Designing a minibinder for a YecA family protein

The target is a YecA family protein from Cellvibrionales.

Target sequence: MAYSTDIVTFDSLQALFLDLNVDVTPSMFHGFVCGLLIRRGIDESQVFRKLEKWLLLSSEQRDILRECLYGYQDVVNNDLRDINYGFHPLLPSDHKPLNAKLNELANWCKHFLSGLTEIWDSQFETTEDTVEALKDLVEVTNVSLDTEVGGEGDFEYLLEHVRILVQVIYSDLHQSD

Starting binder sequence: MDEEDEDEDRDEAVEEAIEILEELLRRGGLSPEARRLIESAIEELEENEGISPNQALIIAIQVVVAYMNLR

Predicted structure:
């Protein structure tokens, strides 16, 4: 059974991480998990070992997170597979300030790339589309440092772009089964 | 055209990896530490003739991630 919708929202995860004294935002966390899930067949134990290492979890923090996030990986993986492009990075709610949303989008992209590097396989068949998608994601990670991004329309464009890039990468890297 | 095609693919992959890193340099605002990290990675990619296309790409991405942690 998947976790409740409360635990998969930005605010619910943020509250969980605060209660556990784990220093991560929900965007960072979701991005990292998405990056790990690019690897076909990664199991929940492998995902949690990488989370423990990344977040420097104590045994107690690890045990609590495993219980609270039981099935979370399946929810995220189903979102990534959505052929109707239902996937969305987990970000602060739309009414939050623009700079907060841009910062967490950049954080999401940075941690997606970090998770991807943790599971990078020499057997991946990288296409030109995947290379270009990765280059574009790197550019998005720099956006919060760039004072030229001007408005909510630019944020929505970047968000839609990231959604497409992630789907390209996911689709390409699962073709090599 | 089998061996030459593979060499061109490797060279192209290395060039793409370097382009990722050079984009960071072009943006500016880098600490001296971050700049040295990125420049060292570019030098490694240029000098390592045995690097595979996938390894070149992952080195670039790993350096990007490390740079973002330095802020």
């Amino acid at each position: 059974m998947a976790y409740s919708t409360d635990i998969v929202t930005f605010d619910s995860l943020q509250a969980l991480f605060l209660d556990l004294n784990v220093d991560v935002t929900p965007s960072m966390f979701h991005g990292f998990v998405c990056g790990l899930l690019i690897r076909r067949g990664i199991d929940e134990s492998q995902v949690f070992r990488k989370l423990e290492k990344w977040l420097l979890l104590s045994s107690e923090q690890r045990d609590i997170l495993r219980e609270c996030l039981y099935g979370y990986q399946d929810v995220v993986n189903n979102d990534l597979r959505d052929i109707n492009y239902g996937f969305h990075p987990l970000l602060p709610s739309d009414h939050k300030p623009l700079n907060a949303k841009l910062n967490e989008l950049a954080n999401w992209c940075k941690h997606f790339l970090s998770g991807l590097t943790e599971i990078w396989d020499s057997q991946f068949e990288t296409t030109e589309d995947t290379v270009e998608a990765l280059k574009d994601l790197v550019e998005v990670t720099n956006v919060s440092l760039d004072t030229e991004v001007g408005g909510e329309g630019d944020f929505e464009y970047l968000l839609e772009h990231v959604r497409i890039l992630v789907q390209v990468i996911y689709s390409d890297l699962h073709q090599s089964d | 055209m089998d061996e030459e095609d593979e060499d061109e693919d490797r060279d192209e992959a290395v060039e793409e990896a370097i382009e990722i890193l050079e984009e960071l340099l072009r943006r500016g605002g880098l600490s001296p530490e971050a700049r040295r990290l990125i420049e060292s990675a570019i030098e490694e990619l240029e000098e390592n003739e045995g690097i595979s296309p996938n390894q070149a790409l992952i080195i670039a991405i790993q350096v990007v991630v490390a740079y973002m942690n330095l802020r």

Every structure and binding outcome here comes from computation, and nothing was measured.

Design 1. True or false: relative to the starting binder, our first template, the substitutions R27->Y, Y67->L and N69->D are predicted to favor binding.

Result: True, and this design becomes the template. Binder R27 forms salt bridges with target E139 and D146, whereas tyrosine keeps only the packing against target N142. L67 loses a faint contact, and D69 loses a hydrogen bond to target K110. Elsewhere, binder E19 pairs with target K135, and binder N54 trades hydrogen bonds to target S122 and T126 for one to W120. These gains may outweigh the losses, but no single substitution can be credited.

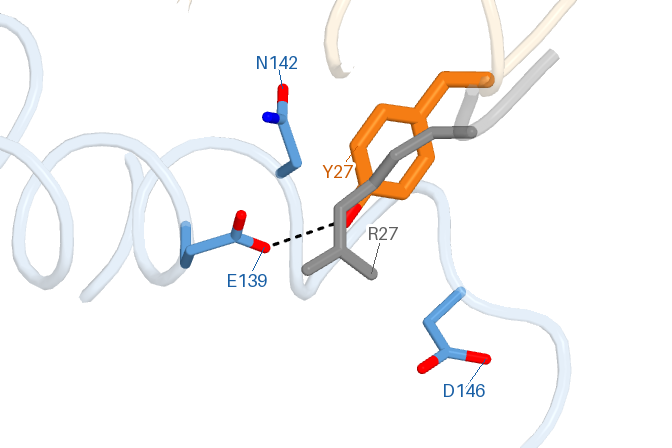
R27->Y near target E139, N142 and D146, with the old side chain gray, the new one orange and target residues blue. Dashes in these pictures mark polar contacts in a single prediction; some don't hold up in repeat predictions, and the text doesn't count them.

Design 2. Is predicted binding worse or better with E16->Q, N54->L and I58->R?

Result: Worse, most likely, so the template stays. No reliable bound structure emerges. In the template, binder E16 pairs with target K135, N54 hydrogen-bonds to target W120 and the backbone of D121 and F124, and I58 rests against target T117 and W120. Leucine's side chain cannot hydrogen-bond, and arginine brings charge to a hydrophobic contact, so either could be costly.

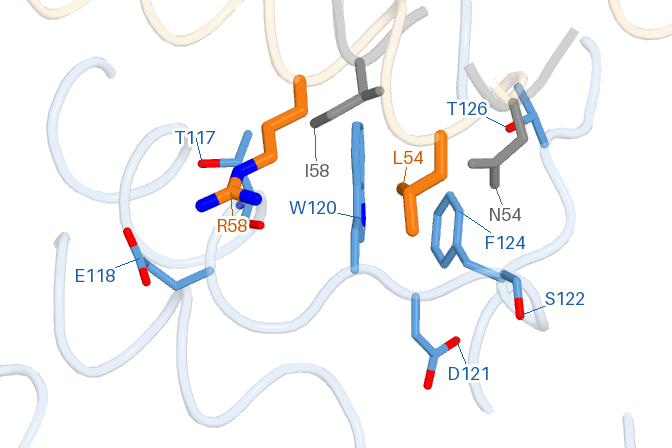
N54->L and I58->R beside target T117, W120, D121 and F124.

Design 3. Relative to the template, would L24->N and I61->Q be expected to raise or lower binding?

Result: Lower it greatly, and the binder can no longer be placed with confidence. Binder L24 only grazes target N142, but I61, in helix 3, lies against target L113 and T117. Burying a polar amide there is plausibly expensive.

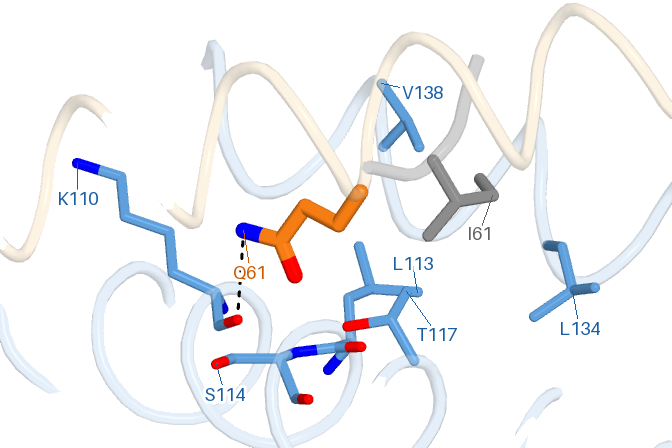
I61->Q among target L113, T117 and L134.

Design 4. If the template acquires A13->L, S40->A and R71->N, which way does predicted binding move?

Result: Sharply upward, and all three substitutions are carried forward. Alanine at binder position 13, in helix 1, makes no lasting contact, while leucine reaches target T127 and E128. Positions 40 and 71 stay off the interface. The added packing is the likeliest explanation, although it is not tested alone.

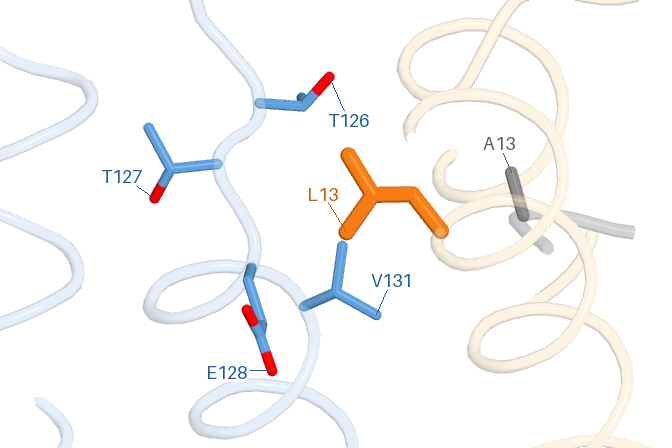
A13->L next to target T127, E128 and V131.

Design 5. True or false: I20->E and V64->W are predicted to favor binding over the template.

Result: False; they are expected to disfavor it strongly, leaving no dependable model of the complex. Binder I20 and V64 both touch target V138, and I20 also lies along target K135. Glutamate would put charge beside a nonpolar surface, and tryptophan may be too bulky for valine's space.

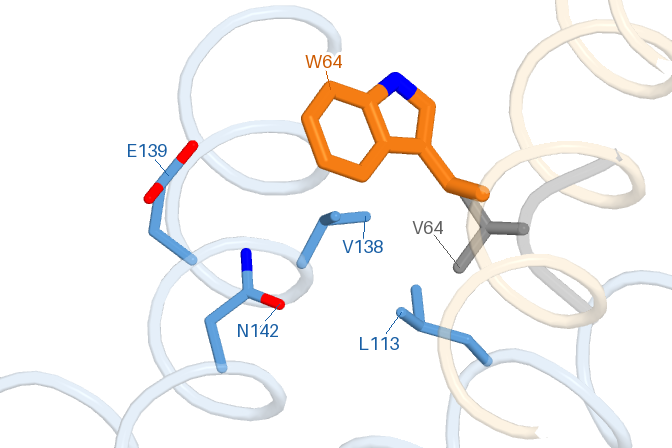
V64->W near target L113, V138 and N142.

Design 6. Does modelled binding get worse or better with E16->D, I20->N and V64->F?

Result: Much worse, most likely. Binder D16 gains a salt bridge with target K135, and F64 extends beyond target V138 to T141 and N142, but N20 loses isoleucine's contacts. The binder shifts, separating its L13, E19 and Y27 from target E128, K135 and N142, respectively. New contacts seem a poor trade when they disturb the overall fit.

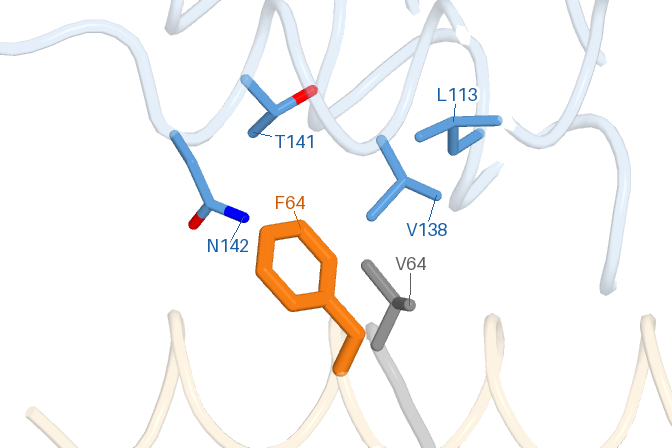
V64->F beside target V138, T141 and N142.

Design 7. Would Y27->R, N54->D and V65->I be expected to raise or lower binding?

Result: Lower it substantially, with no trustworthy placement of the binder. In the template, Y27 meets target N142, V65 meets target L113 and S114, and N54 is hydrogen-bonded into the target loop running from W120 to T126. Aspartate has nearly asparagine's shape, but its side chain cannot donate hydrogen bonds, which may spoil that network.

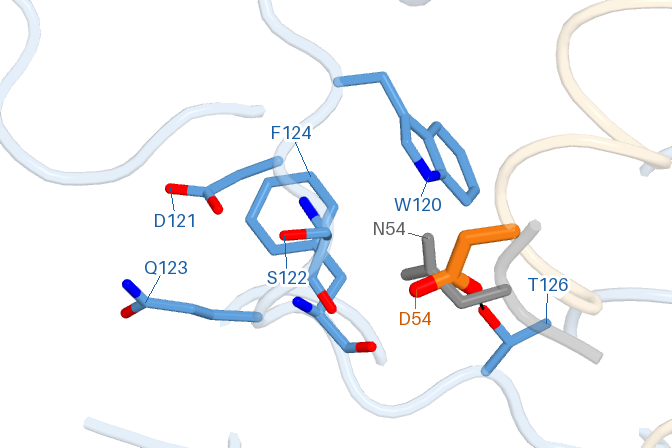
N54->D at the target loop containing W120, D121, F124 and T126.

Design 8. Suppose the template takes on Y27->P, P53->N and I58->W. Where does predicted binding go?

Result: Far downward. Binder P27 loses target N142, and W58 keeps target W120 but loses T117. Position 53 just brushes target T126 either way. Proline probably lacks tyrosine's reach, and tryptophan may fit less closely than isoleucine.

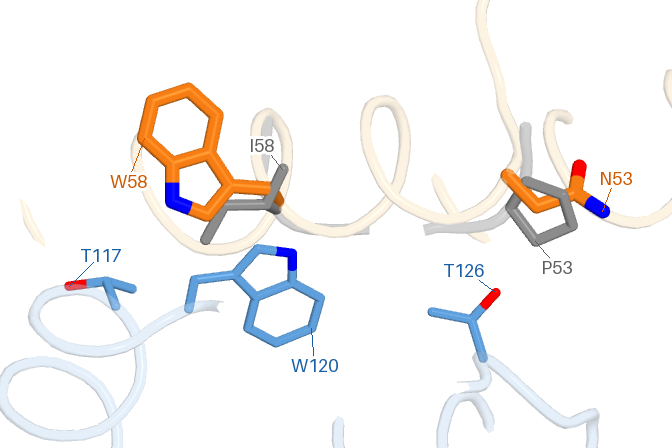
I58->W and P53->N with target T117, W120 and T126.

Design 9. True or false: compared with the template, P53->A and I61->L should favor binding in the model.

Result: True, and this becomes the new template. Binder A53 skims target T126 as proline does. Position 61 changes partners: isoleucine touches target L113 and T117, while leucine touches target W120 and L134. Moving the branch one carbon outward may suit this hydrophobic patch, though A53 could also contribute.

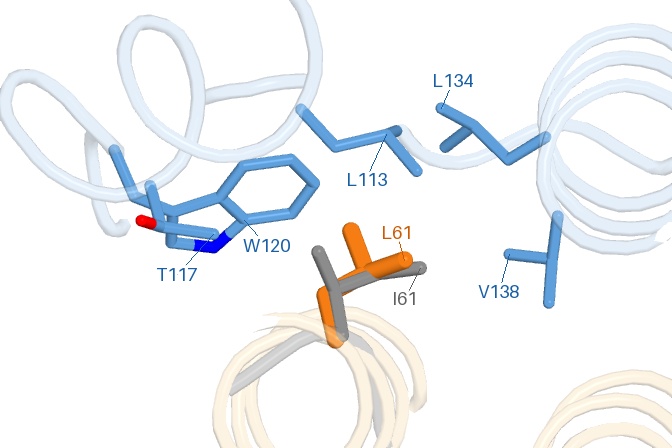
I61->L among target L113, T117, W120 and L134.

Design 10. With S31->P, V64->A and M68->A, is binding predicted to be worse or better?

Result: Worse, most likely. Binder position 31 stays clear of the target. A64 and A68 still touch target V138 and K110, respectively, but presumably cover less surface. Binder N54 also loses its hold on target T126.

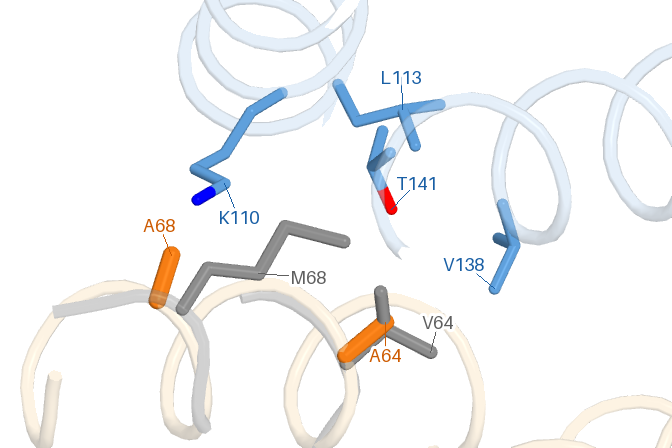
M68->A and V64->A near target K110 and V138.

Design 11. Are A53->G and Q62->V expected to raise or lower binding relative to the template?

Result: Lower it considerably. Binder G53 loses a slight contact with target T126, while V62, like glutamine, only grazes target T117. Elsewhere, binder L13 leaves target T127 and E128, and N54 loses its backbone hydrogen bond to T126. The local changes hardly explain so large a drop, though glycine may loosen helix 3.

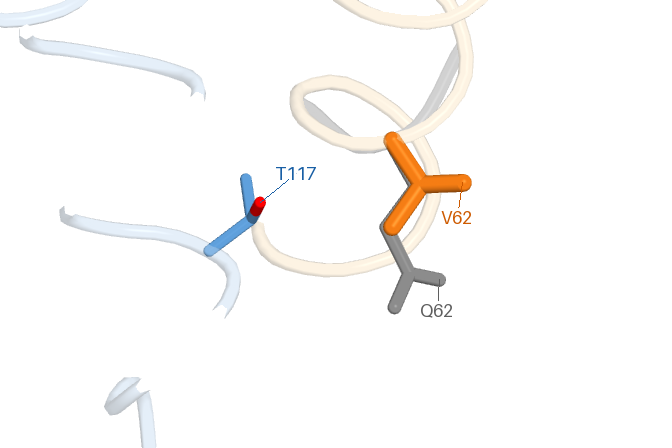
Q62->V beside target T117.

Design 12. If L13->F, N54->D and L61->M enter the template, which direction does computed binding take?

Result: Steeply downward, and the complex becomes uncertain. Binder L13 fits against target T127, E128 and V131, and L61 against target W120 and L134. The replacements remain hydrophobic but differ in shape. N54->D again removes a hydrogen-bond donor, and the three effects cannot be separated.

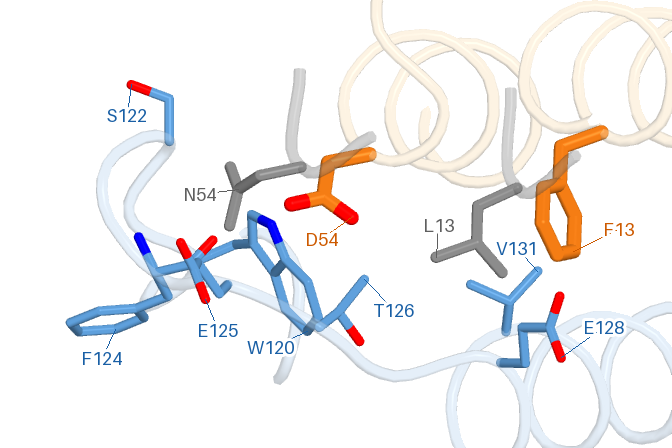
N54->D and L13->F near target W120, F124, T126, E128 and V131.

Design 13. True or false: D5->T, Q62->K and V65->I would favor predicted binding.

Result: False; they would likely disfavor it. Binder position 5 makes no stable contact before or after, K62 loses a marginal one with target T117, and I65 keeps valine's partners, target L113 and S114. The contacts give no clear reason for the decline.

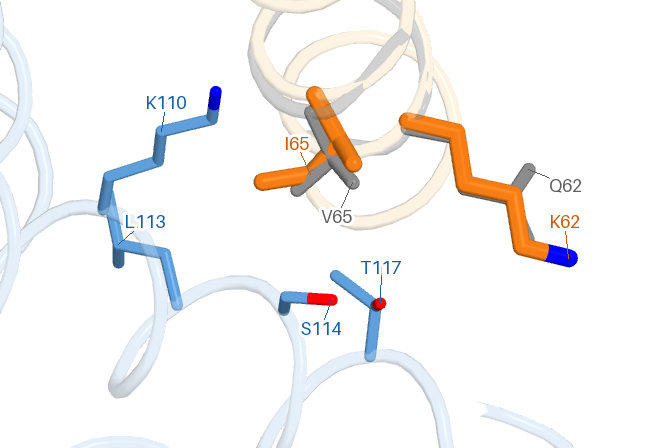
V65->I and Q62->K with target L113, S114 and T117.

Design 14. Do E19->M and V64->M make modelled binding worse or better?

Result: Much worse, most likely. Uncharged M19 loses the salt bridge to target K135. M64 still touches target V138, but binder L13 slips from target T127 and N54 from T126. Both the missing charge pair and the longer side chain at 64 may contribute.

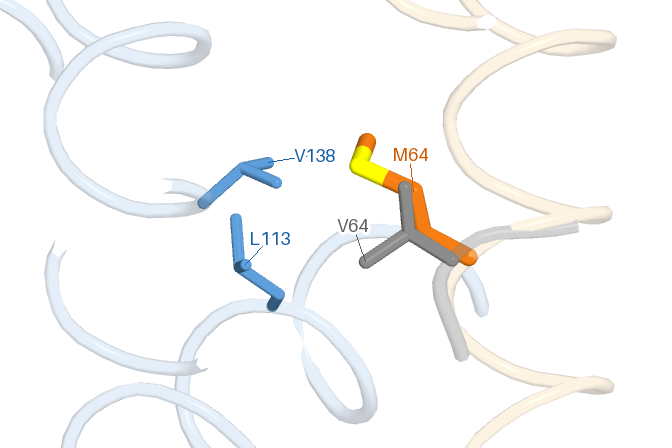
V64->M near target L113 and V138.

Design 15. Should we expect E19->Y and N54->Y to raise or lower binding?

Result: Lower it markedly, and no convincing bound arrangement is found. Tyrosine cannot reproduce the salt bridge between binder E19 and target K135. At 54, its ring is probably too large for asparagine's site in the target loop.

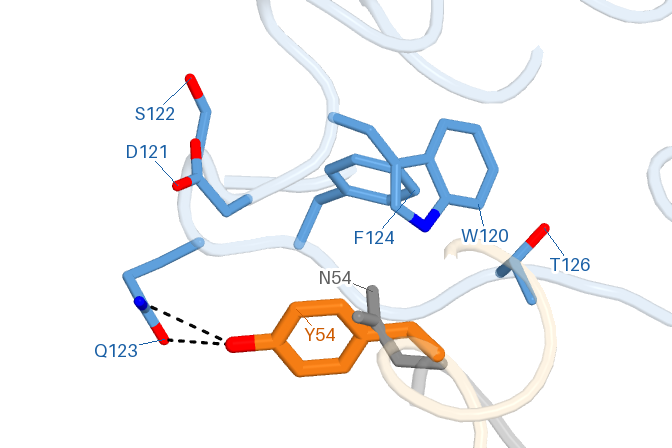
N54->Y against target W120, S122, F124 and T126.

Design 16. Were the template to acquire I58->V, L61->I and M68->A, how would predicted binding move?

Result: A long way down, so the template is kept. Binder V58 retains target W120 but loses T117. I61 touches target L113, T117 and L134 but gives up W120, and A68 still meets target K110. Binder L13 also parts from target T127 and E128. This is consistent with a preference for leucine at 61, without isolating it.

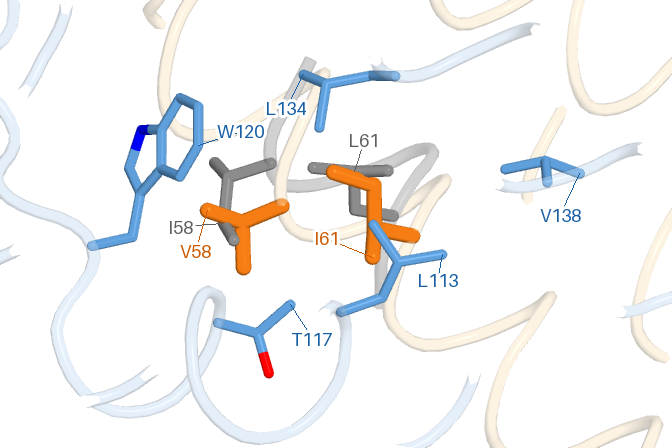
L61->I and I58->V among target L113, T117, W120 and L134.

The best overall is design 9, predicted to bind far better than the starting binder, with a confidently modelled interface. It carries A13->L, R27->Y, S40->A, P53->A, I61->L, Y67->L, N69->D and R71->N.

Final binder sequence: MDEEDEDEDRDELVEEAIEILEELLRYGGLSPEARRLIEAAIEELEENEGISANQALIIALQVVVALMDLN

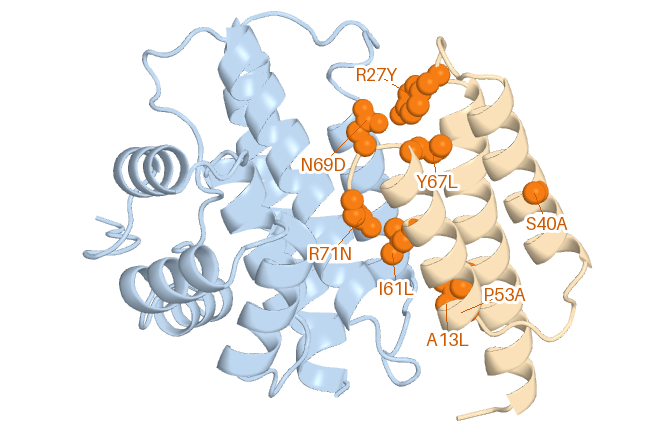
The final complex, with the target pale blue, the binder pale orange and side chains that differ from the start as orange spheres.

The predictions favor a binder that covers the target's hydrophobic surface with medium-sized aliphatic side chains, though each preference is inferred from grouped substitutions. In helix 3, binder L57, I58 and L61 gather around target W120, with L57 and L61 also reaching L134, while V64 meets target V138 and V65 meets L113 and S114. Helix 1 adds L13 against target T127, E128 and V131, and I20 against K135 and V138. In the binder's loops, Y27 rests against target N142 and M68 against K110.

The favored polar contacts are binder N54, whose small amide can both donate and accept hydrogen bonds in the target's W120 to T126 loop, and E19, whose negative charge pairs with target K135. Every design replacing either is predicted to bind less well. The predictions also argue against polar or charged residues at binder positions 20, 58 and 61, against enlarging or shrinking I58 or V64, and against changes that pull L13 or N54 away from the target.